Side-chain requirements of a minibinder against a RidA family protein

The chemical problem at this site was to match one small protein to a surface that mixed positively charged arginines, neutral asparagine amides and water-avoiding phenylalanines and leucines. The target was a RidA family protein from a Gemmatimonadota bacterium, and the binder was an 89-residue minibinder. All structures and effects described here were computed predictions and may differ from real binding.

Target sequence: MARRRRRRLKFVQARLERLSGNQCVARVHLEEAPYGCYVGSAVVGGGPDEDGLLATARATAAALMQAVGMDHSLKVHGVKLFEAFGQSAVLVQIGAKLRARAQALIGFCVAGTDPARAAALAVLNATNRALDIG

Starting binder sequence: MKKLSDEERKENFKKSLKERGLYEDVKKETREFVKETNQDLVAALQSVLYDYGLEVDEDGSVVRSKNTNKEFQAARIAKAIDGLDIKDQ

Predicted starting complex, target first:
Amino acid sequence: MARRRRRRLKFVQARLERLSGNQCVARVHLEEAPYGCYVGSAVVGGGPDEDGLLATARATAAALMQAVGMDHSLKVHGVKLFEAFGQSAVLVQIGAKLRARAQALIGFCVAGTDPARAAALAVLNATNRALDIG
Amino acid sequence: MKKLSDEERKENFKKSLKERGLYEDVKKETREFVKETNQDLVAALQSVLYDYGLEVDEDGSVVRSKNTNKEFQAARIAKAIDGLDIKDQ
């Protein structure tokens, strides 16, 4: 018996840019065959590394809300870069309101050399099952 | 306290999936998930295992899910995942 397939959103790119002043701007691009294209953006002010990860996570949430409907709410409460067992990882905490249900979601991704990409992927990891995608 | 080696966890993971008759299915589905979504390999395996109601214990073995926190699961999966032989050829 074949397992029922979920929507599959493909992560394409996360770009992080520092503007003049003290702002980070992130853009995240997701795709869905055959023609879905979802681009989210977010701006965060302040310090360099955590602000960039938070901006990327929020941009990912914005792209997701385009894909699943703007009557859903995904609020990124926090992003953390940490090390365990010789690996860096990004952890995200998301407050979600999906249809009528509030949920707290946690996602993660091993960071490697691209922590901004990991922040985007951690958001997807947090939301894949709750949004029935992925 | 004595911990298992990474090779022991890898072998436990592989063995426990084979005992459940899921090794090839999980391997294939994890590859497909990564290809279709560009997500991290560890996150992909975690998602596939959760669809089966499974997780990885501290010894690397596959067990019924206990809703273990995702950060603990990530660490366990990262140590066991080489048992799937999913590396690029």

Each mutant was made from the best design so far and compared with it. Residues belong to the binder unless identified as the target's.

The first mutation, E36→Q, removed the charge from a helix 2 glutamate that formed salt bridges with target R5 and R8. Predicted binding was reduced. The mutant could not be placed confidently on the target, which suggested that a neutral amide was a poor substitute for a carboxylate beside these arginines.

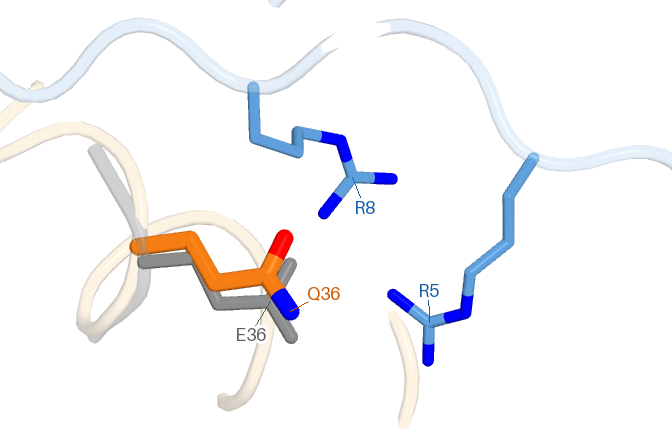
E36→Q overlaid on the earlier pose, with the old side chain in gray, the new one in orange and target R5 and R8 in blue. Only one of the repeated predictions is pictured each time, with dashes for its possible hydrogen bonds; only those that persist from model to model count as bonds in the text.

F33→Q + A78→S replaced a helix 2 ring lying against target R8 and G134 and a helix 4 alanine with no consistent target contact. The modelled interface deteriorated, and no reliable pose emerged. Lost aromatic packing was the likelier cause, although the mutations were not separated.

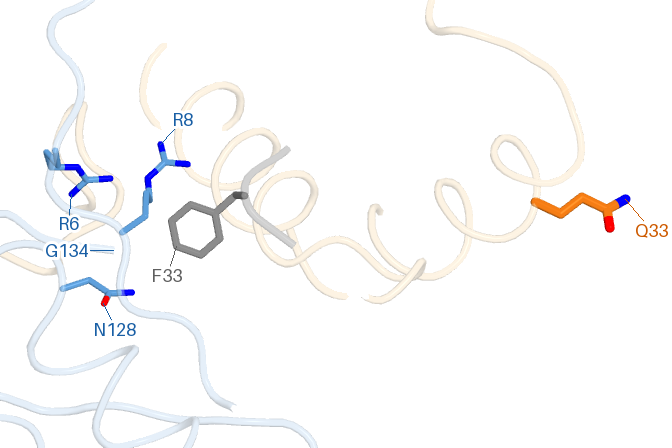
F33→Q overlaid on the earlier pose, near target R8 and G134.

In E36→H + K70→Q, the glutamate paired with target R5 and R8 was changed along with a loop lysine that hydrogen-bonded to the backbone of target N125. The pair was predicted to destabilize the complex. Its geometry was uncertain, and either the missing negative charge or the loop change could have contributed.

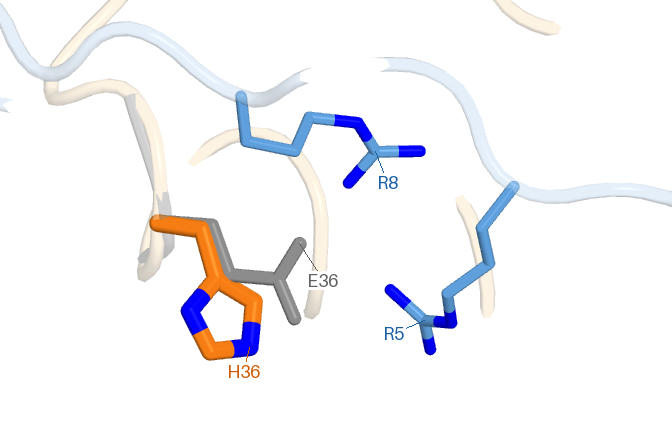
E36→H overlaid on the earlier pose, beside target R5 and R8.

Q39→E introduced a charge at a loop glutamine that rested on target L124 and hydrogen-bonded to target N128. Predicted binding was reduced, with no dependable placement of the binder. Glutamate has nearly the same shape but lacks the amide's hydrogen-bond donor, and its charge may have been costly next to a leucine.

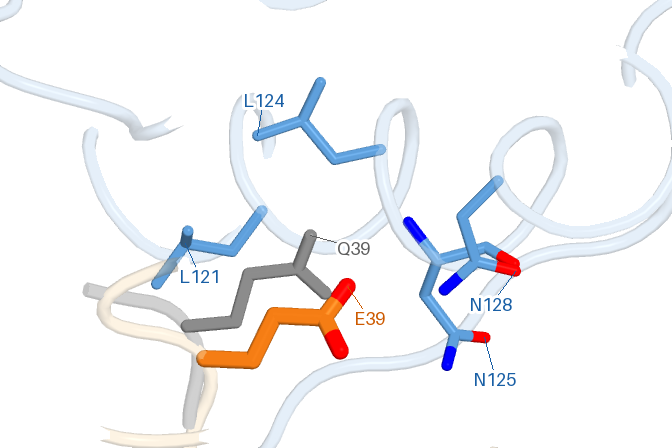
Q39→E with target L121, L124, N125 and N128.

S47→W + K70→W put tryptophans in place of a helix 3 serine hydrogen-bonded to target R6 and the lysine that reached the backbone of target N125. The modelled interface deteriorated. The binder's position was unresolved, so crowding by one or both large rings remained only a possible explanation.

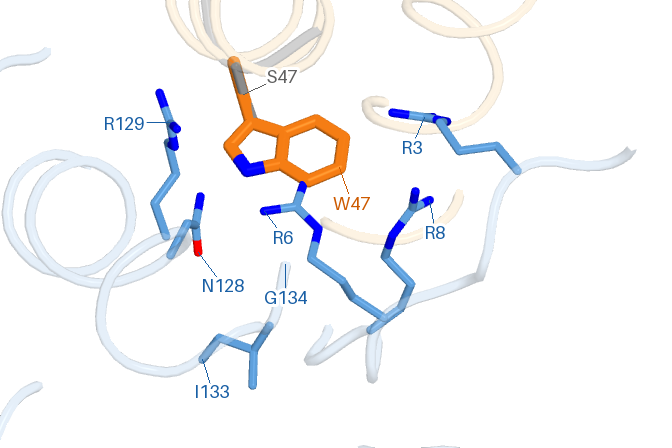
S47→W overlaid on the earlier pose, near target R6, N128 and R129.

D40→Y enlarged a loop aspartate that sat against target C109. This mutation was predicted to destabilize the complex, and the starting design remained the best so far. No trustworthy pose was obtained, perhaps because the ring needed more room than the loop had.

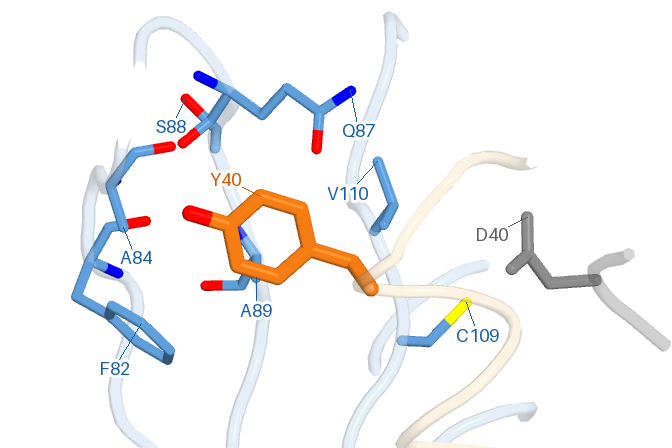
D40→Y overlaid on the earlier pose, near target F82, C109 and V110.

A43→S added a hydroxyl to a helix 3 alanine in contact with target N125. Predicted binding was greatly improved, and the mutation was carried forward. S43 hydrogen-bonded to target N125, while the bond between S47 and target R6 disappeared. Serine probably succeeded by giving the asparagine a polar partner with little added bulk.

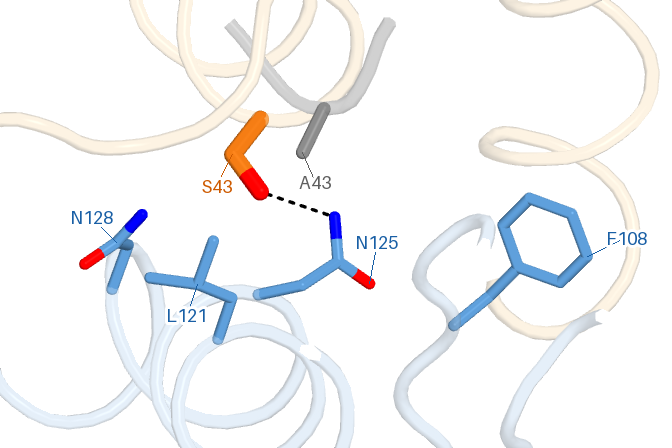
A43→S with target F108, L121, N125 and N128.

T37→W + Y50→D altered a helix 2 threonine that touched target R8 and shared a backbone hydrogen bond with target F11, together with a helix 3 tyrosine lying on target R129. The modelled interface deteriorated sharply, leaving no well-defined pose. Tryptophan may have disturbed the backbone pairing, or aspartate may have been too short to replace the tyrosine's packing despite its complementary charge.

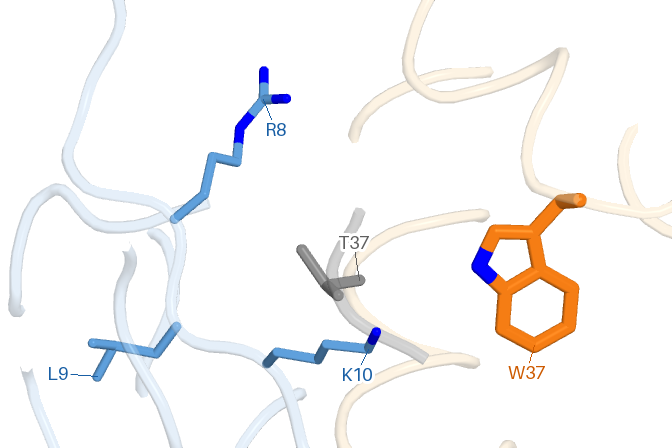
T37→W overlaid on the earlier pose, beside target R8, L9 and K10.

Q39→Y placed an aromatic ring where glutamine had contacted target L124 and N128. Predicted binding was reduced. The tyrosine hydrogen-bonded to the backbone of target L9 and lay against target F11, L124 and G134, and K70 gained contacts with target N125 and N128. However, position 39 lost its bond to target N128, and N38 no longer touched target K10. As with Q39→E, the original amide appeared to suit this spot better.

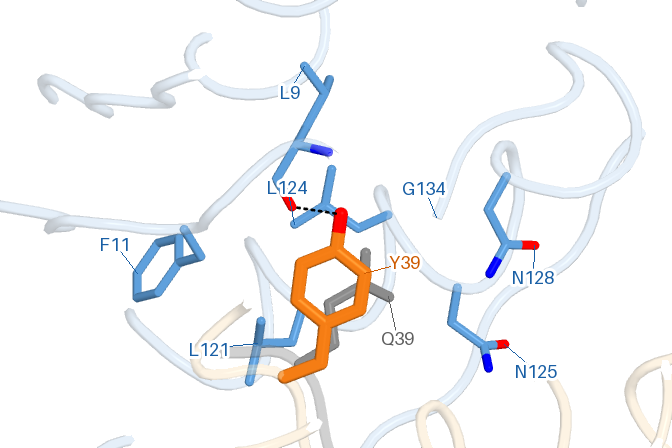
Q39→Y with target L9, F11, L124, N128 and G134.

E71→I exchanged a helix 4 glutamate resting on target I106 for a branched hydrocarbon. The change was predicted to stabilize the complex and was retained. Isoleucine touched both L91 and I106 of the target, and K70 settled against target N125. A nonpolar side chain presumably covered this patch without the cost of stripping water from a charge.

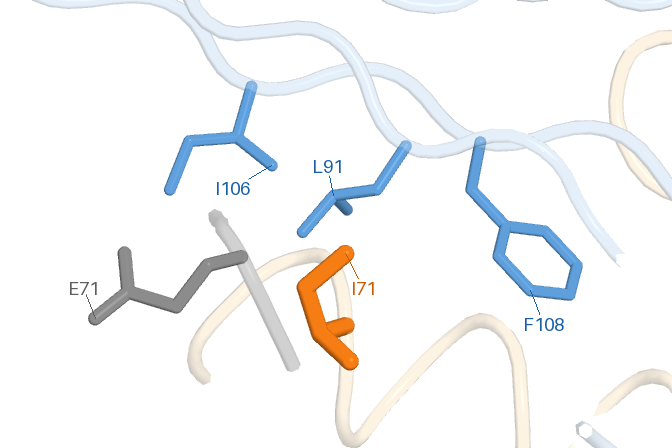
E71→I with target L91, I106 and F108.

D51→P substituted proline for a helix 3 aspartate that formed a salt bridge with target R6. Predicted binding was greatly reduced. Proline made no lasting target contact, and because it lacks a backbone amide hydrogen, it may also have distorted the helix.

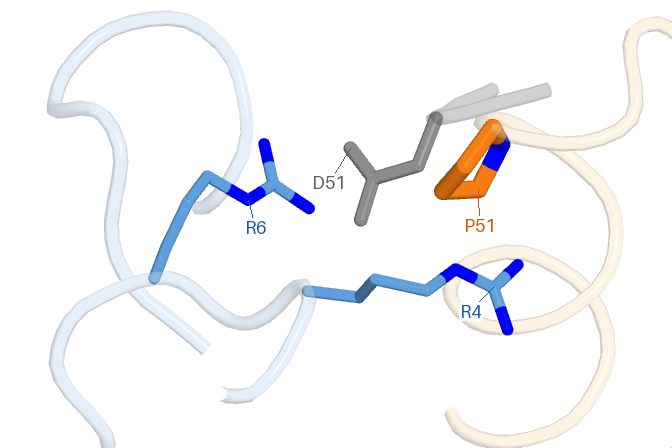
D51→P with target R4 and R6.

K70→H changed the lysine that leaned on target N125 and bonded to its backbone. Predicted binding was essentially unchanged, so lysine was kept. Histidine preserved the backbone bond and also hydrogen-bonded to that asparagine's side chain, while I71 reached target G107. The two arrangements seemed to be of similar value.

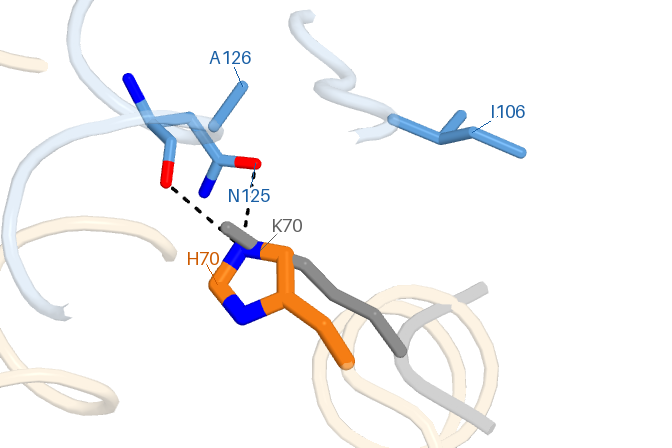
K70→H with target I106, N125 and A126.

K70→S + A74→Y shortened the same lysine at target N125 and enlarged a helix 4 alanine that only grazed target F108. The modelled interface improved, and both mutations entered the best design so far. Y74 lay against target F108, C109 and N125 and hydrogen-bonded to the backbone of target V110. S70 bonded to target R129 instead of N125, while Q46 and Y50 gained packing against target R129 and R6, respectively. The tyrosine plausibly filled unused space, but its contribution was not isolated.

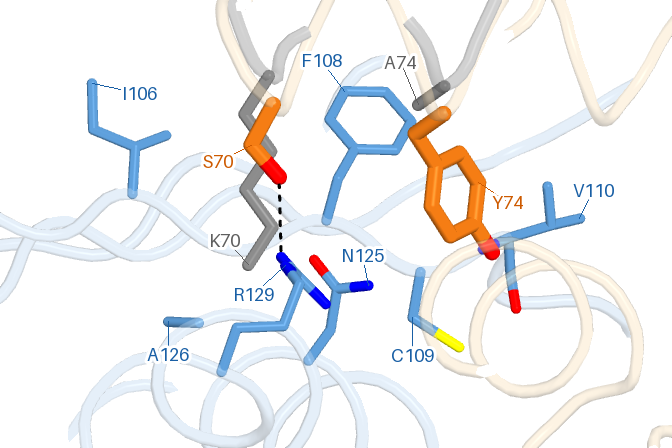
K70→S + A74→Y with target F108, C109, V110, N125 and R129.

E36→K reversed the charge of the glutamate that bridged to target R5 and R8. It was predicted to destabilize the complex severely, and no clear pose was found. Lysine was probably repelled by the arginines, and together with the glutamine and histidine mutants it pointed to a need for negative charge here.

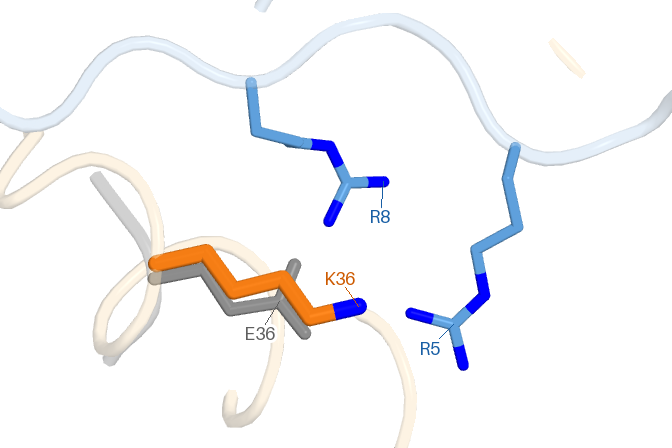
E36→K overlaid on the earlier pose, beside target R5 and R8.

S47→T + A75→F modified a serine that by then only brushed target N128 and R129, and a helix 4 alanine that had lost its initial contact with target F85. Predicted binding was improved, and both mutations were kept. T47 touched and hydrogen-bonded to target N128, and F75 met target F85 and Q87. I71 gained target F82 and F85, T37 shifted from target R8 to G134, and Y50 and S70 lost their respective contacts with target R6 and R129. The gain could have come from the larger hydrophobic cluster, the threonine's hydrogen bond or both.

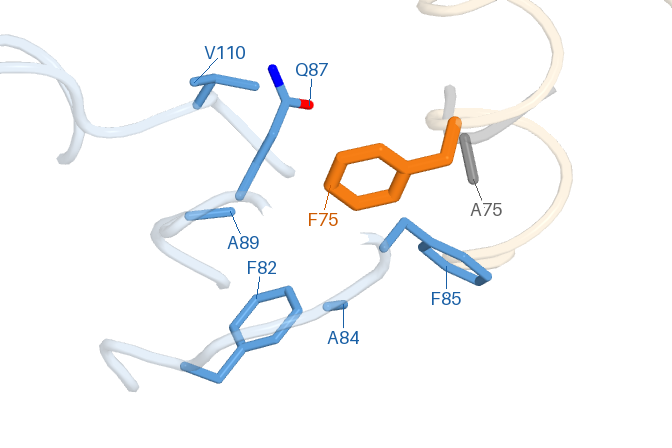
A75→F with target F82, A84, F85 and Q87.

R64→K + T68→S made conservative changes in strand 2 and a loop, at residues without persistent target contacts. The modelled interface was about as good as before, and the pair was not adopted. Neither new residue engaged the target, which probably explained the lack of effect.

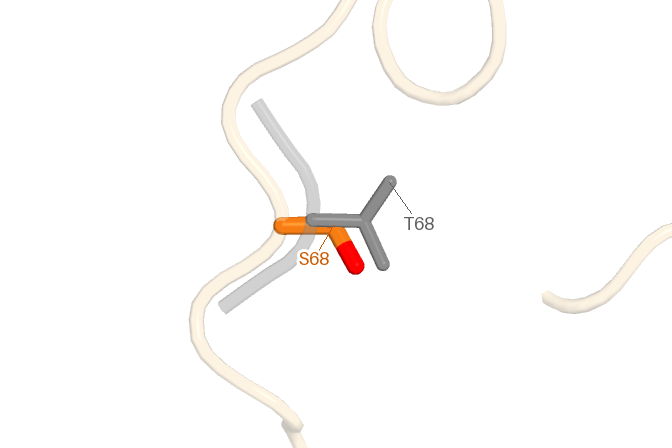
T68→S, with no target residue close enough to be drawn.

N12→S + D88→N changed a helix 1 asparagine and a loop aspartate near the C terminus, neither in regular contact with the target. Predicted binding was effectively unchanged, and these mutations were also left behind. The new side chains stayed out of the interface. Y52 lost its contact with target R3, for no reason evident from the mutated positions.

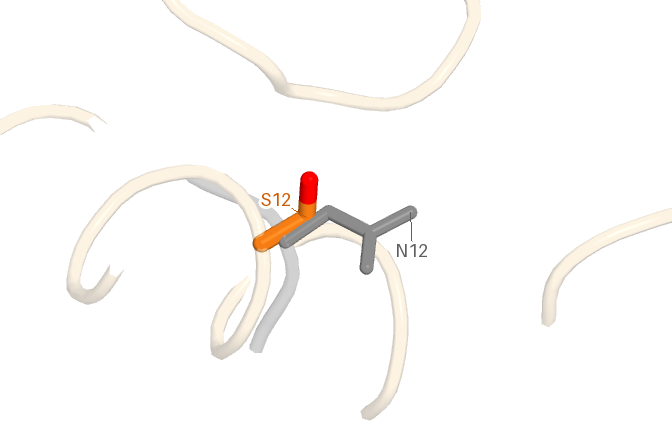
N12→S, with no target residue close enough to be drawn.

T37→F + D40→I placed hydrophobic residues at the threonine that touched target G134 and paired with the backbone of target F11, and at the aspartate next to target C109. The modelled interface deteriorated greatly, and the binder could not be positioned with confidence. As in the earlier mutants at these positions, a poor fit around the backbone pairing was plausible, although neither mutation could be blamed alone.

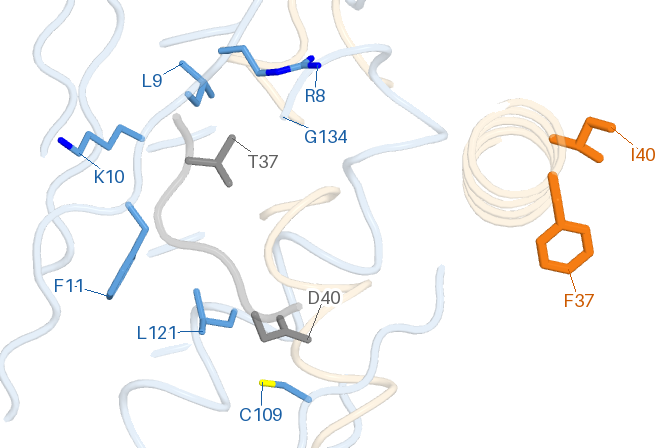
T37→F + D40→I overlaid on the earlier pose, near target F11, C109 and G134.

The best design overall carried A43→S + S47→T + K70→S + E71→I + A74→Y + A75→F. Its predicted binding was greatly improved over the start, and its interface was modelled with confidence.

Final binder sequence: MKKLSDEERKENFKKSLKERGLYEDVKKETREFVKETNQDLVSALQTVLYDYGLEVDEDGSVVRSKNTNSIFQYFRIAKAIDGLDIKDQ

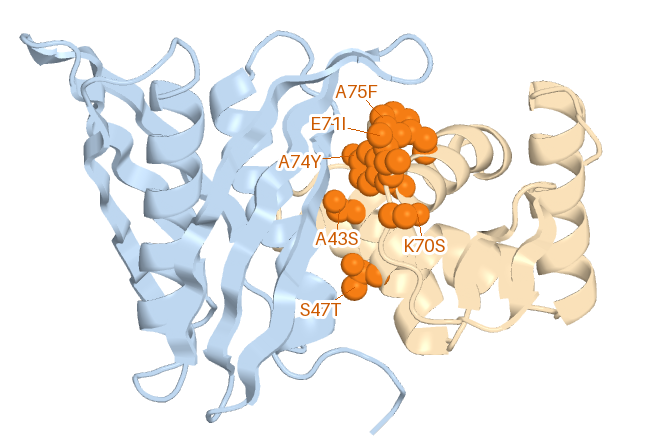
The whole final complex, with the target in pale blue, the binder in pale orange and side chains that differ from the start as orange spheres.

At the target's arginine-rich N terminus, the predictions favored a negative charge at position 36, with an aromatic F33 beside target R8. They also favored keeping the compact, polar stretch from T37 to D40, in which T37 and N38 bonded to the backbone of target F11 and the Q39 amide met target N128. On helix 3, the preferred design offered small hydroxyl side chains, S43 and T47, to target N125 and N128, and laid Q46 and Y50 against target R129. On helix 4, it covered the target's hydrophobic patch around F82, F85 and F108 with nonpolar I71 and aromatic Y74 and F75. Among the retained mutations, only S43 and I71 were supported by single mutants, and position 70 appeared tolerant of several polar residues.

The predictions disfavored neutralizing or reversing the charge at 36, glutamate or tyrosine at 39, tyrosine at 40 and proline at 51. On the less direct evidence of double mutants, they also argued against large rings at 37 or 47 and against removing the rings at 33 or 50.